# Mutating a nanobody against a bacterial serine aminopeptidase domain

The target is a serine aminopeptidase S33 domain-containing protein from Pseudomonadota.

Target sequence: MAERRKFTIPGPAGALEGVVHLPEGEPRAIAVVAHPLPIDGGTMDNKVVTTLTNTFVDLGCAAFRFNFRGVGGSAGEFTGGDGELDDLIAVAHFAYDQFGDLPLILSGFSFGGNVAARAAQSLKPRHLVLVGPAVHRFAAPMTELSSDMPHVAQETLLIHGEKDEIVSLADVLVWAAPQQFPVVVVPDTGHFFHKRLPLLASLVRRHFEGVAL

Starting nanobody, numbered sequentially along the chain: QVQLQQSGGGLVQAGGSLRLSCAASGRTSSIAAMGWFRQAPGKEREFVGGIAWASGYTTYADSVRGRFTISRDDAKATVYLQMNSLKPEDTAVYYCATDDQGAGISLPEFYDIWGQGTQVTVSS

In silico complex, binder last:
Amino acid sequence: MAERRKFTIPGPAGALEGVVHLPEGEPRAIAVVAHPLPIDGGTMDNKVVTTLTNTFVDLGCAAFRFNFRGVGGSAGEFTGGDGELDDLIAVAHFAYDQFGDLPLILSGFSFGGNVAARAAQSLKPRHLVLVGPAVHRFAAPMTELSSDMPHVAQETLLIHGEKDEIVSLADVLVWAAPQQFPVVVVPDTGHFFHKRLPLLASLVRRHFEGVAL
Amino acid sequence: QVQLQQSGGGLVQAGGSLRLSCAASGRTSSIAAMGWFRQAPGKEREFVGGIAWASGYTTYADSVRGRFTISRDDAKATVYLQMNSLKPEDTAVYYCATDDQGAGISLPEFYDIWGQGTQVTVSS
Repeated sequence: MAERRKFTIPGPAGALEGVVHLPEGEPRAIAVVAHPLPIDGGTMDNKVVTTLTNTFVDLGCAAFRFNFRGVGGSAGEFTGGDGELDDLIAVAHFAYDQFGDLPLILSGFSFGGNVAARAAQSLKPRHLVLVGPAVHRFAAPMTELSSDMPHVAQETLLIHGEKDEIVSLADVLVWAAPQQFPVVVVPDTGHFFHKRLPLLASLVRRHFEGVAL
Repeated sequence: QVQLQQSGGGLVQAGGSLRLSCAASGRTSSIAAMGWFRQAPGKEREFVGGIAWASGYTTYADSVRGRFTISRDDAKATVYLQMNSLKPEDTAVYYCATDDQGAGISLPEFYDIWGQGTQVTVSS
């Protein structure tokens, strides 16, 4: 049974709280999962976030979920992405301090997907796993985003709901096309993967089947 | 499961103030956001304002910004809507609602639990 440990670390805007999920035995990799938009109620306890985290733990990762600044027990205030980027980087550094130089997976849902893609520019993870990522600063209701989602160099799994009512599939396809990597589209599925969370977990598991992390 | 109990409301003169309450009970740890909506006679239900529970961020419709304030009492799992500088146009049945996913604080289709409604009448 996977162990869970709460943590609080000094972050760029004060305390950052989170939970690390530990696999049985020695971790093969580190995974850090970023949550959706704080001002709409997003937290590390979001069901997509916990589904991703549990899946990474099942794959043998030390899997981290955390609250961005201004959420729950994390200090500071929402910045639209710039500060949240620094928060994610701080959690990744903490994970390296705890577990050593293991392969890194960055992952995020919606707003957290945007932040994870930005963090990949400096953290250079081996893998990036994005679910319904917020690709545009001007996409409603994502008008509070500080930056468009950058192109990525990493091996990327992108999973998107066909009927996503928050981040349109069309926008994601425009973002992905110049990079020539596939988008995994789940038919008849909205932004939050209602009734599709087991399928989401399965898609992530299958992506890593037989992969040396 | 969450249950919502609304209180407050009533008749008030234009320019007056009123405070609405919405108390949550049951599995309140699952609340991601709480929102206020209103429906005037012959009109569609519209967003008034809401609060992201874990962060405390509030969002308001343009028609009420600067006049209405949302606050909360964490210990009582209660959200308040303070309505100042009331206008006859604010006359409506006011509803509170909860969302357990953080889906979009202004989007009524993502709220699954609704309060019973409270009449607010603003006389000229």

Every structure and effect on binding below is a computational prediction rather than a measurement.

## 1. Q101D

Does Q101D help, hurt or leave binding unchanged?

It is predicted to hurt. In CDR3, Q101 hydrogen-bonds through its backbone to target N46 and rests against target F192. The shorter, negatively charged aspartate yields no reliable pose, so contacts cannot explain the loss. The starting design remains the baseline.

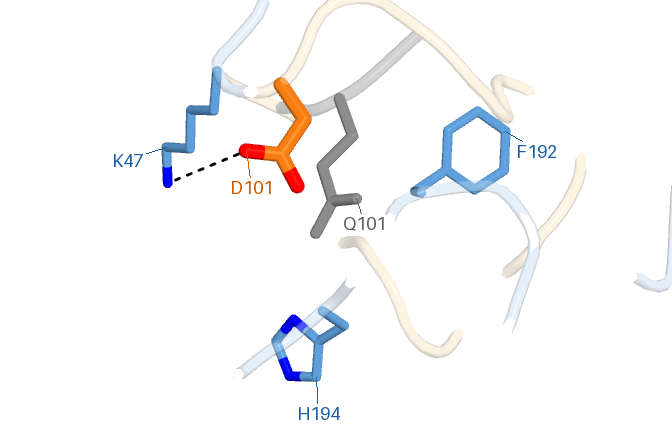
Q101D near target K47, F192 and H194, with the old side chain gray, the new one orange and target residues blue. Here and below, any dashes link polar atoms that lie close in one sampled model; only those that persist from model to model count as bonds in the text.

## 2. L107R

What is the binding consequence of L107R?

Predicted binding is enhanced. In CDR3, leucine only grazes target I166, while arginine brushes both I166 and E165. These contacts are light, but a positive charge may suit the acidic E165. L107R joins the baseline.

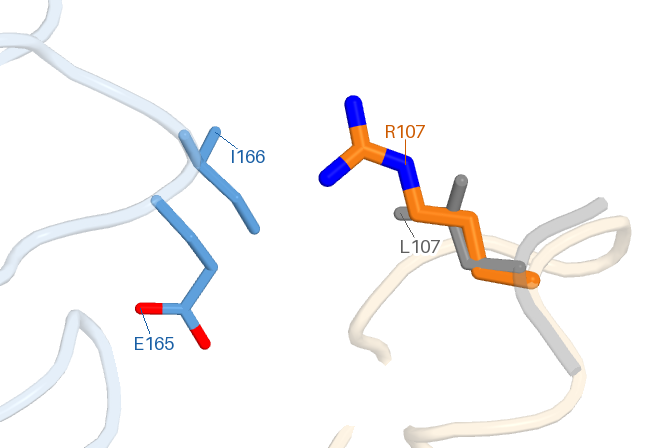
L107R near target E165 and I166.

## 3. Q101D

With R107 present, how does Q101D affect the bound state?

The modelled bound state is strongly destabilised. Q101 still bonds to target N46 and lies against F192, whereas the mutant again has no dependable pose. R107 is not enough to accommodate the aspartate, and Q101 stays.

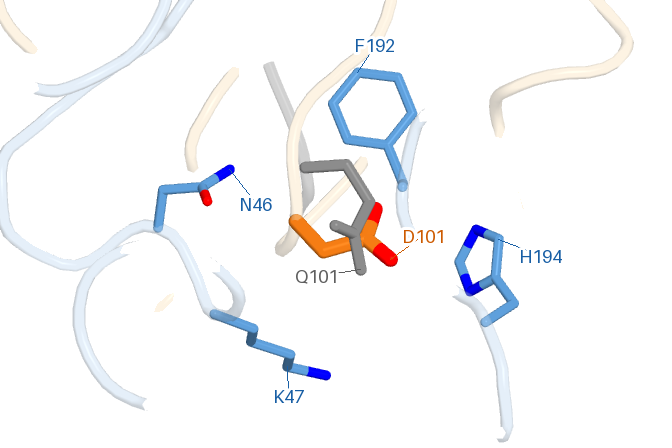
Q101D laid onto the baseline's pose, near target N46, K47, F192 and H194.

## 4. A33V

How would you rate A33V: helpful, harmful or neutral?

It is predicted to help. This CDR1 alanine lightly touches target D40, and valine extends that touch to G41. The small branched side chain may fill spare room or steady its own loop. A33V is carried forward.

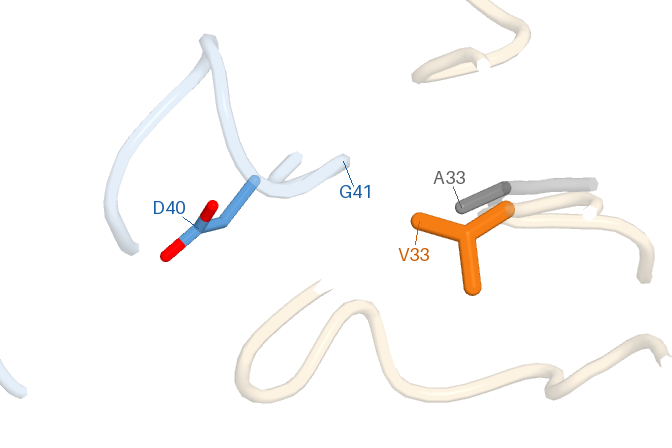
A33V near target D40 and G41.

## 5. Y57S

What does Y57S mean for binding to the target?

Predicted binding is greatly reduced. Y57 in CDR2 lies against target I39. Serine keeps that contact, but presumably offers the hydrophobic isoleucine much less surface than an aromatic ring does. The baseline keeps Y57.

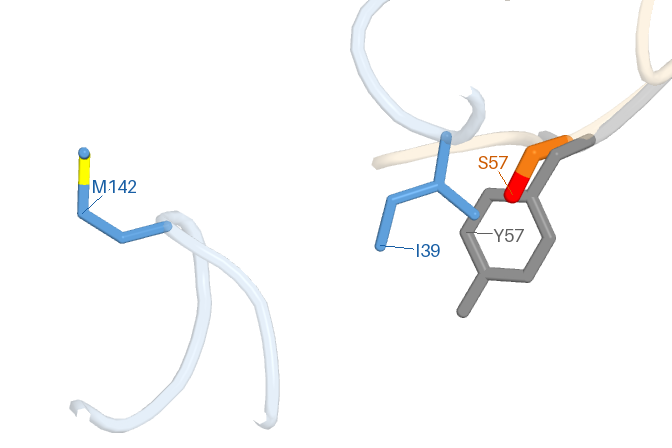
Y57S near target I39 and M142.

## 6. A54V/G104A/F110G

How would you characterise the impact of A54V/G104A/F110G on the bound state?

It is predicted to be destabilised. In CDR2, position 54 trades a backbone hydrogen bond with target G72 for packing against T43 and V71. In CDR3, position 104 goes from grazing target D40 to resting on I166 and F192. Removing the F110 ring loses packing on target E165, leaving a faint touch on F192.

Binder Q101 and A103 gain hydrogen bonds to the backbones of target F192 and D40, respectively. The losses may outweigh these gains, but no single mutation can be blamed. None is kept.

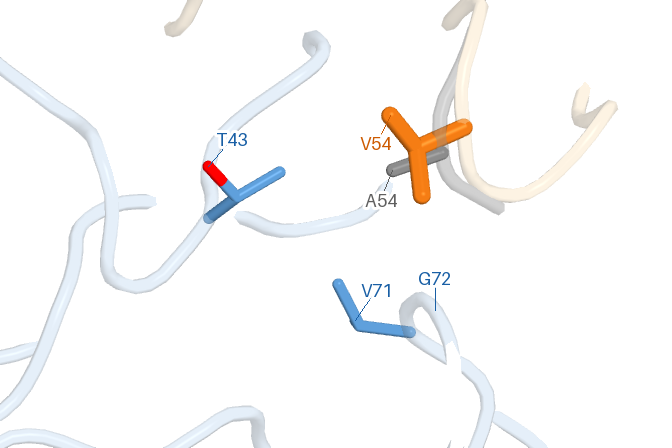
A54V near target T43, V71 and G72.

## 7. G104L

Is G104L helpful, harmful or neutral?

It is predicted to be about neutral. Glycine skims target D40, whereas leucine makes a hydrophobic contact with target I166. Binder A103 gains a backbone hydrogen bond with D40, but binder S55 loses its bond to the backbone of target P38. The changes may cancel, and the baseline stands.

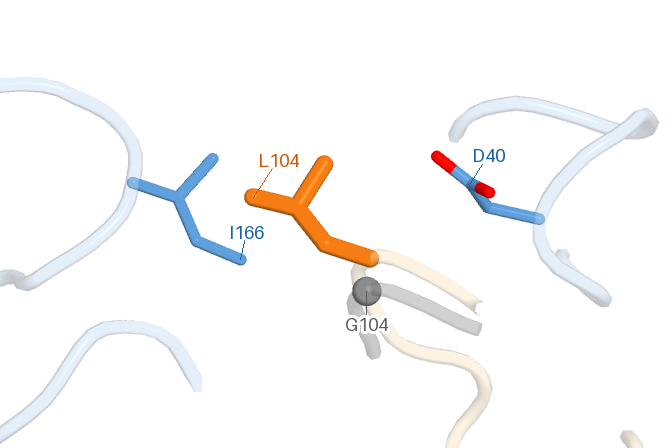
G104L near target D40 and I166.

## 8. Q101L

How would you summarise the effect of Q101L on binding?

Predicted binding is reduced. Leucine preserves the backbone hydrogen bond to target N46 but loses the packing that glutamine makes against K47 in this baseline. A nonpolar side chain may be a poor neighbour for that charged lysine. Q101 is retained.

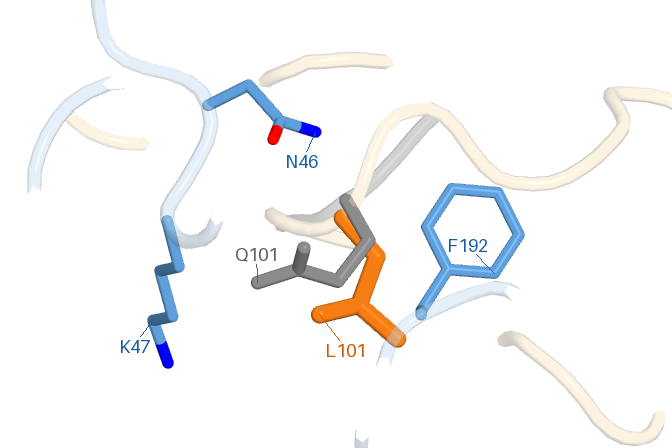
Q101L near target N46, K47 and F192.

## 9. S55T/G104T/I105F

What happens to the bound state with S55T/G104T/I105F?

The modelled bound state is destabilised. In CDR2, S55 hydrogen-bonds to the backbone of target P38, while threonine instead packs against P38 and V71. In CDR3, position 104 shifts its light touch from target D40 to I166, and F105 merely skims target I39 and D40, as isoleucine does.

Binder A32 gains packing on target G41, and binder A103 exchanges packing on F192 for a backbone bond with D40. The lost S55 bond may contribute, though the mutations cannot be separated. All are dropped.

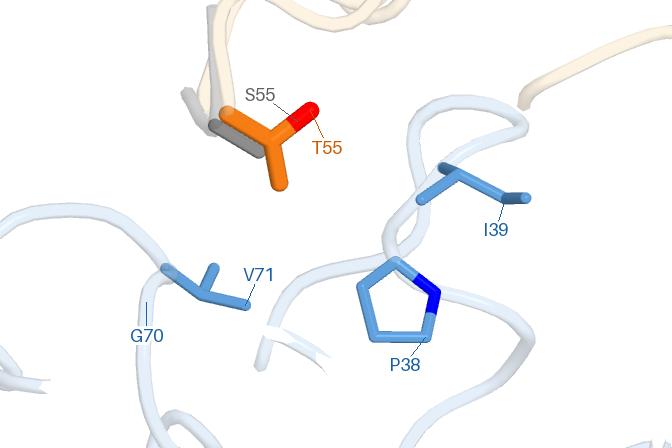
S55T near target P38, I39, G70 and V71.

## 10. R107K

Does R107K help, hurt or make no difference?

It makes little predicted difference. In the current baseline, R107 hydrogen-bonds to the backbone of target E165, while lysine has no consistent target contact. That bond therefore seems dispensable, and the shared positive charge may matter more. R107 stays.

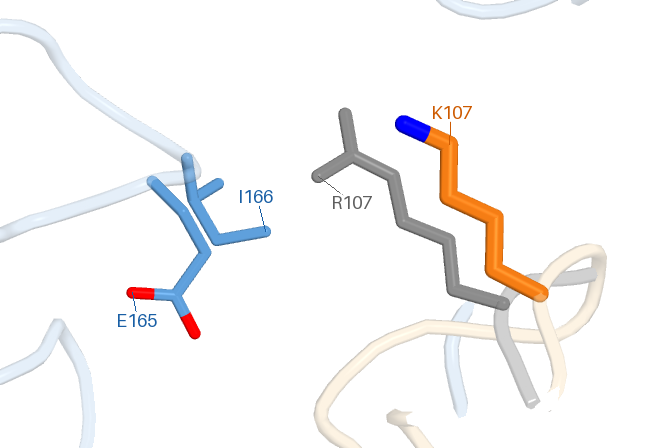
R107K near target E165 and I166.

## 11. A32H/Q101N/R107F

What is the consequence of A32H/Q101N/R107F for binding?

Binding is expected to weaken. In CDR1, A32 grazes target G41, and histidine adds only faint contacts with T43, D45 and N46. N101 retains glutamine's backbone bond to target N46 and packing on K47. F107 replaces the bond to target E165 with packing on I166.

Losing the charge at 107 is a plausible cause, but this mutant does not isolate it. The baseline is unchanged.

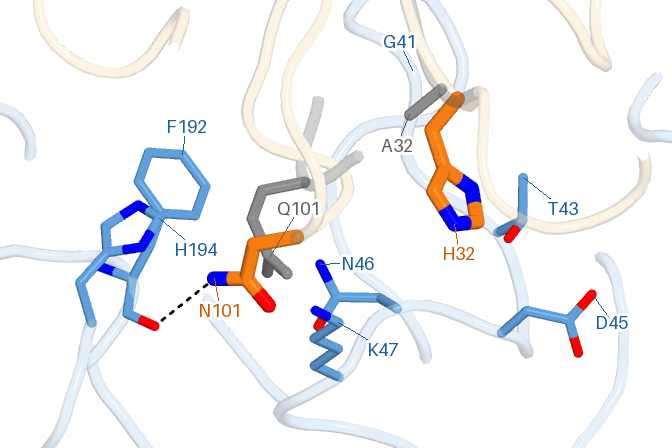
Q101N and A32H near target G41, T43, N46, K47, F192 and H194.

## 12. Y57A

How does Y57A affect the bound state?

It is predicted to be strongly destabilised. Like tyrosine, alanine contacts target I39. With both a small polar and a small nonpolar replacement faring badly, the size of the ring probably matters more than simply touching I39. Y57 remains.

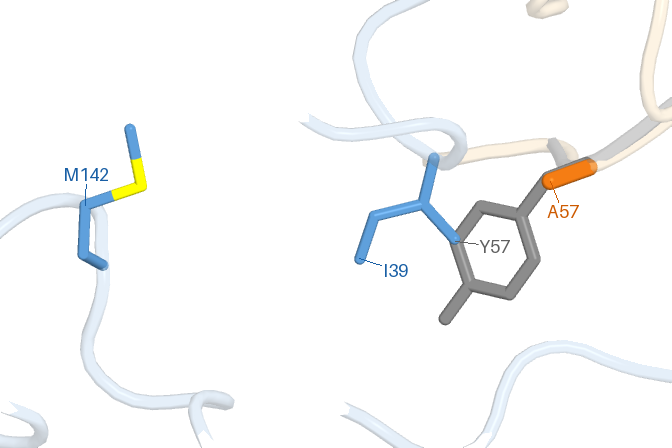
Y57A near target I39 and M142.

## 13. A52I/T59I/F110L

Would you rate A52I/T59I/F110L as helpful, harmful or neutral?

It is predicted to be very harmful. In the baseline's CDR2, A52 sits against target I39 and T59 makes no lasting contact, while F110 in CDR3 rests on target E165. The mutant has no trustworthy pose. Crowding at 52 or losing the ring at 110 could contribute, but neither is established. None is adopted.

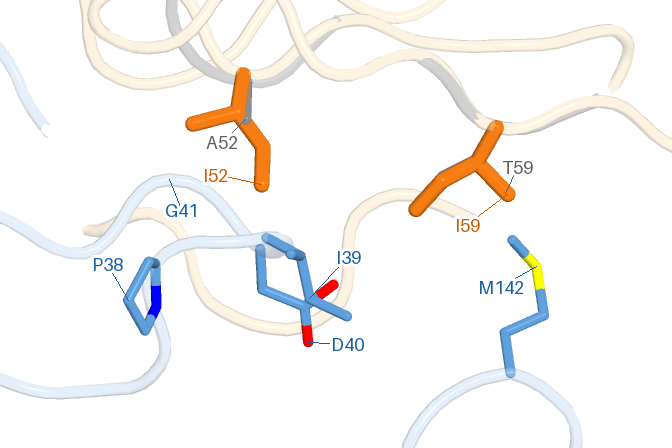
A52I and T59I laid onto the baseline's pose, near target P38, I39, D40 and G41.

## 14. V33Y/Y57F/D100T

What does V33Y/Y57F/D100T do to binding?

Predicted binding falls sharply. The mutations add bulk beside target D40 and G41, remove the hydroxyl from the ring on target I39, and take away the CDR3 charge that forms a salt bridge with target K47. No credible pose emerges to show which matters. The baseline holds.

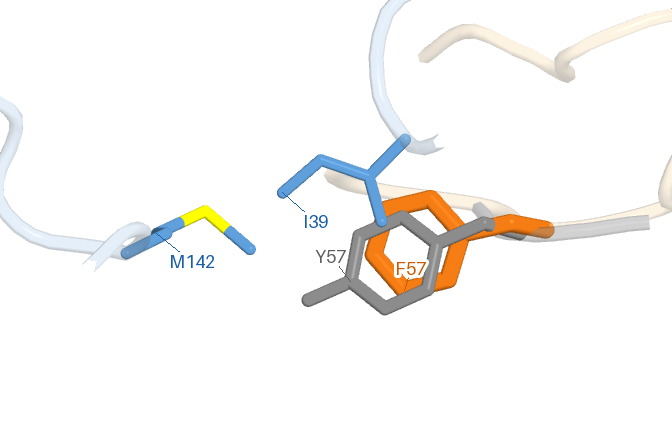
Y57F laid onto the baseline's pose, near target I39 and M142.

## 15. V33P

How would you describe the bound state after V33P?

It is greatly destabilised in the prediction. Valine lightly touches target D40 and G41, but the proline mutant cannot be placed reliably. Proline restricts the backbone and lacks an amide hydrogen, so it may distort CDR1. V33 is kept.

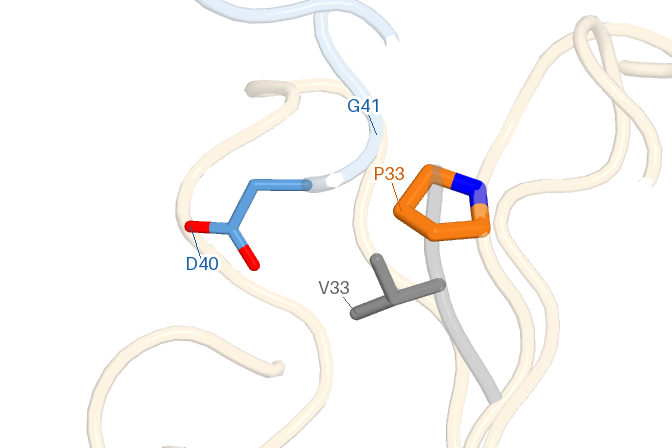
V33P near target D40 and G41.

## 16. G56R/Q101D/G104L

Does G56R/Q101D/G104L help, hurt or prove neutral?

It is predicted to help. Position 56 in CDR2 has no steady contact as either residue. D101 keeps the backbone bond to target N46 and turns packing on K47 into a salt bridge. It also packs against target F192 and H194 and hydrogen-bonds to H194. L104 leaves glycine's light contact with target D40 to rest on I166, while binder A103 swaps packing on F192 for a backbone bond with D40.

An acid suits a neighbouring lysine and histidine, yet Q101D alone is unfavourable in two earlier baselines, both lacking V33, and G104L alone is neutral. The gain appears to depend on context and cannot be credited to one mutation. All three are carried forward.

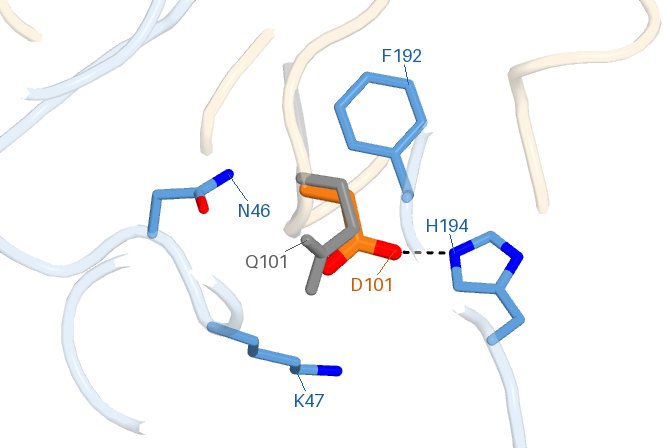
Q101D near target N46, K47, F192 and H194.

## The resulting design

The best design carries A33V/G56R/Q101D/G104L/L107R. It is predicted to bind far better than the start, with moderate confidence in the modelled interface.

Final sequence: QVQLQQSGGGLVQAGGSLRLSCAASGRTSSIAVMGWFRQAPGKEREFVGGIAWASRYTTYADSVRGRFTISRDDAKATVYLQMNSLKPEDTAVYYCATDDDGALISRPEFYDIWGQGTQVTVSS

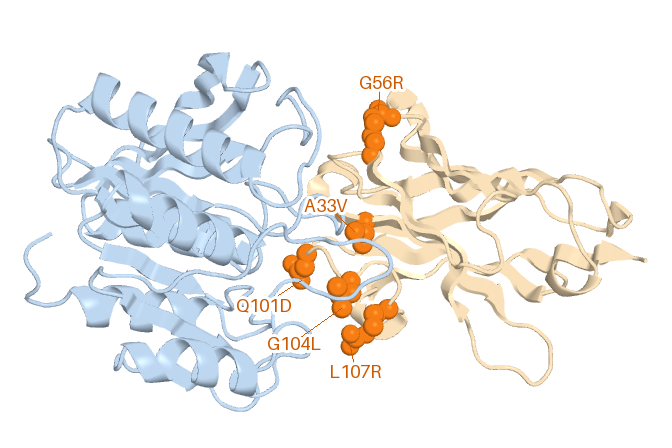
The final complex, with the target pale blue, the binder pale orange and side chains that differ from the start as orange spheres.

## What this target wants from a binder

In CDR2, the predictions favour a large ring at 57, with tyrosine covering target I39 and F78. Small residues accompany it: A52 against I39, A54 bonded to the G72 backbone and S55 to the P38 backbone. Replacements at these three positions appear only in combinations, so their requirements are less certain. In CDR1, A32 rests on target G41, and valine is preferred at 33.

In CDR3, the favoured design places acids at 100 and 101 against target K47, with D101 supported only alongside V33, R56 and L104. Hydrophobic L104 and F110 cover target I166, and F110 also reaches E165 and F192. The backbones of A103 and I105 bond to target D40. Arginine and lysine serve about equally at 107, near E165.

The predictions disfavour small residues at 57, proline at 33, leucine at 101 and Q101D without its accompanying mutations.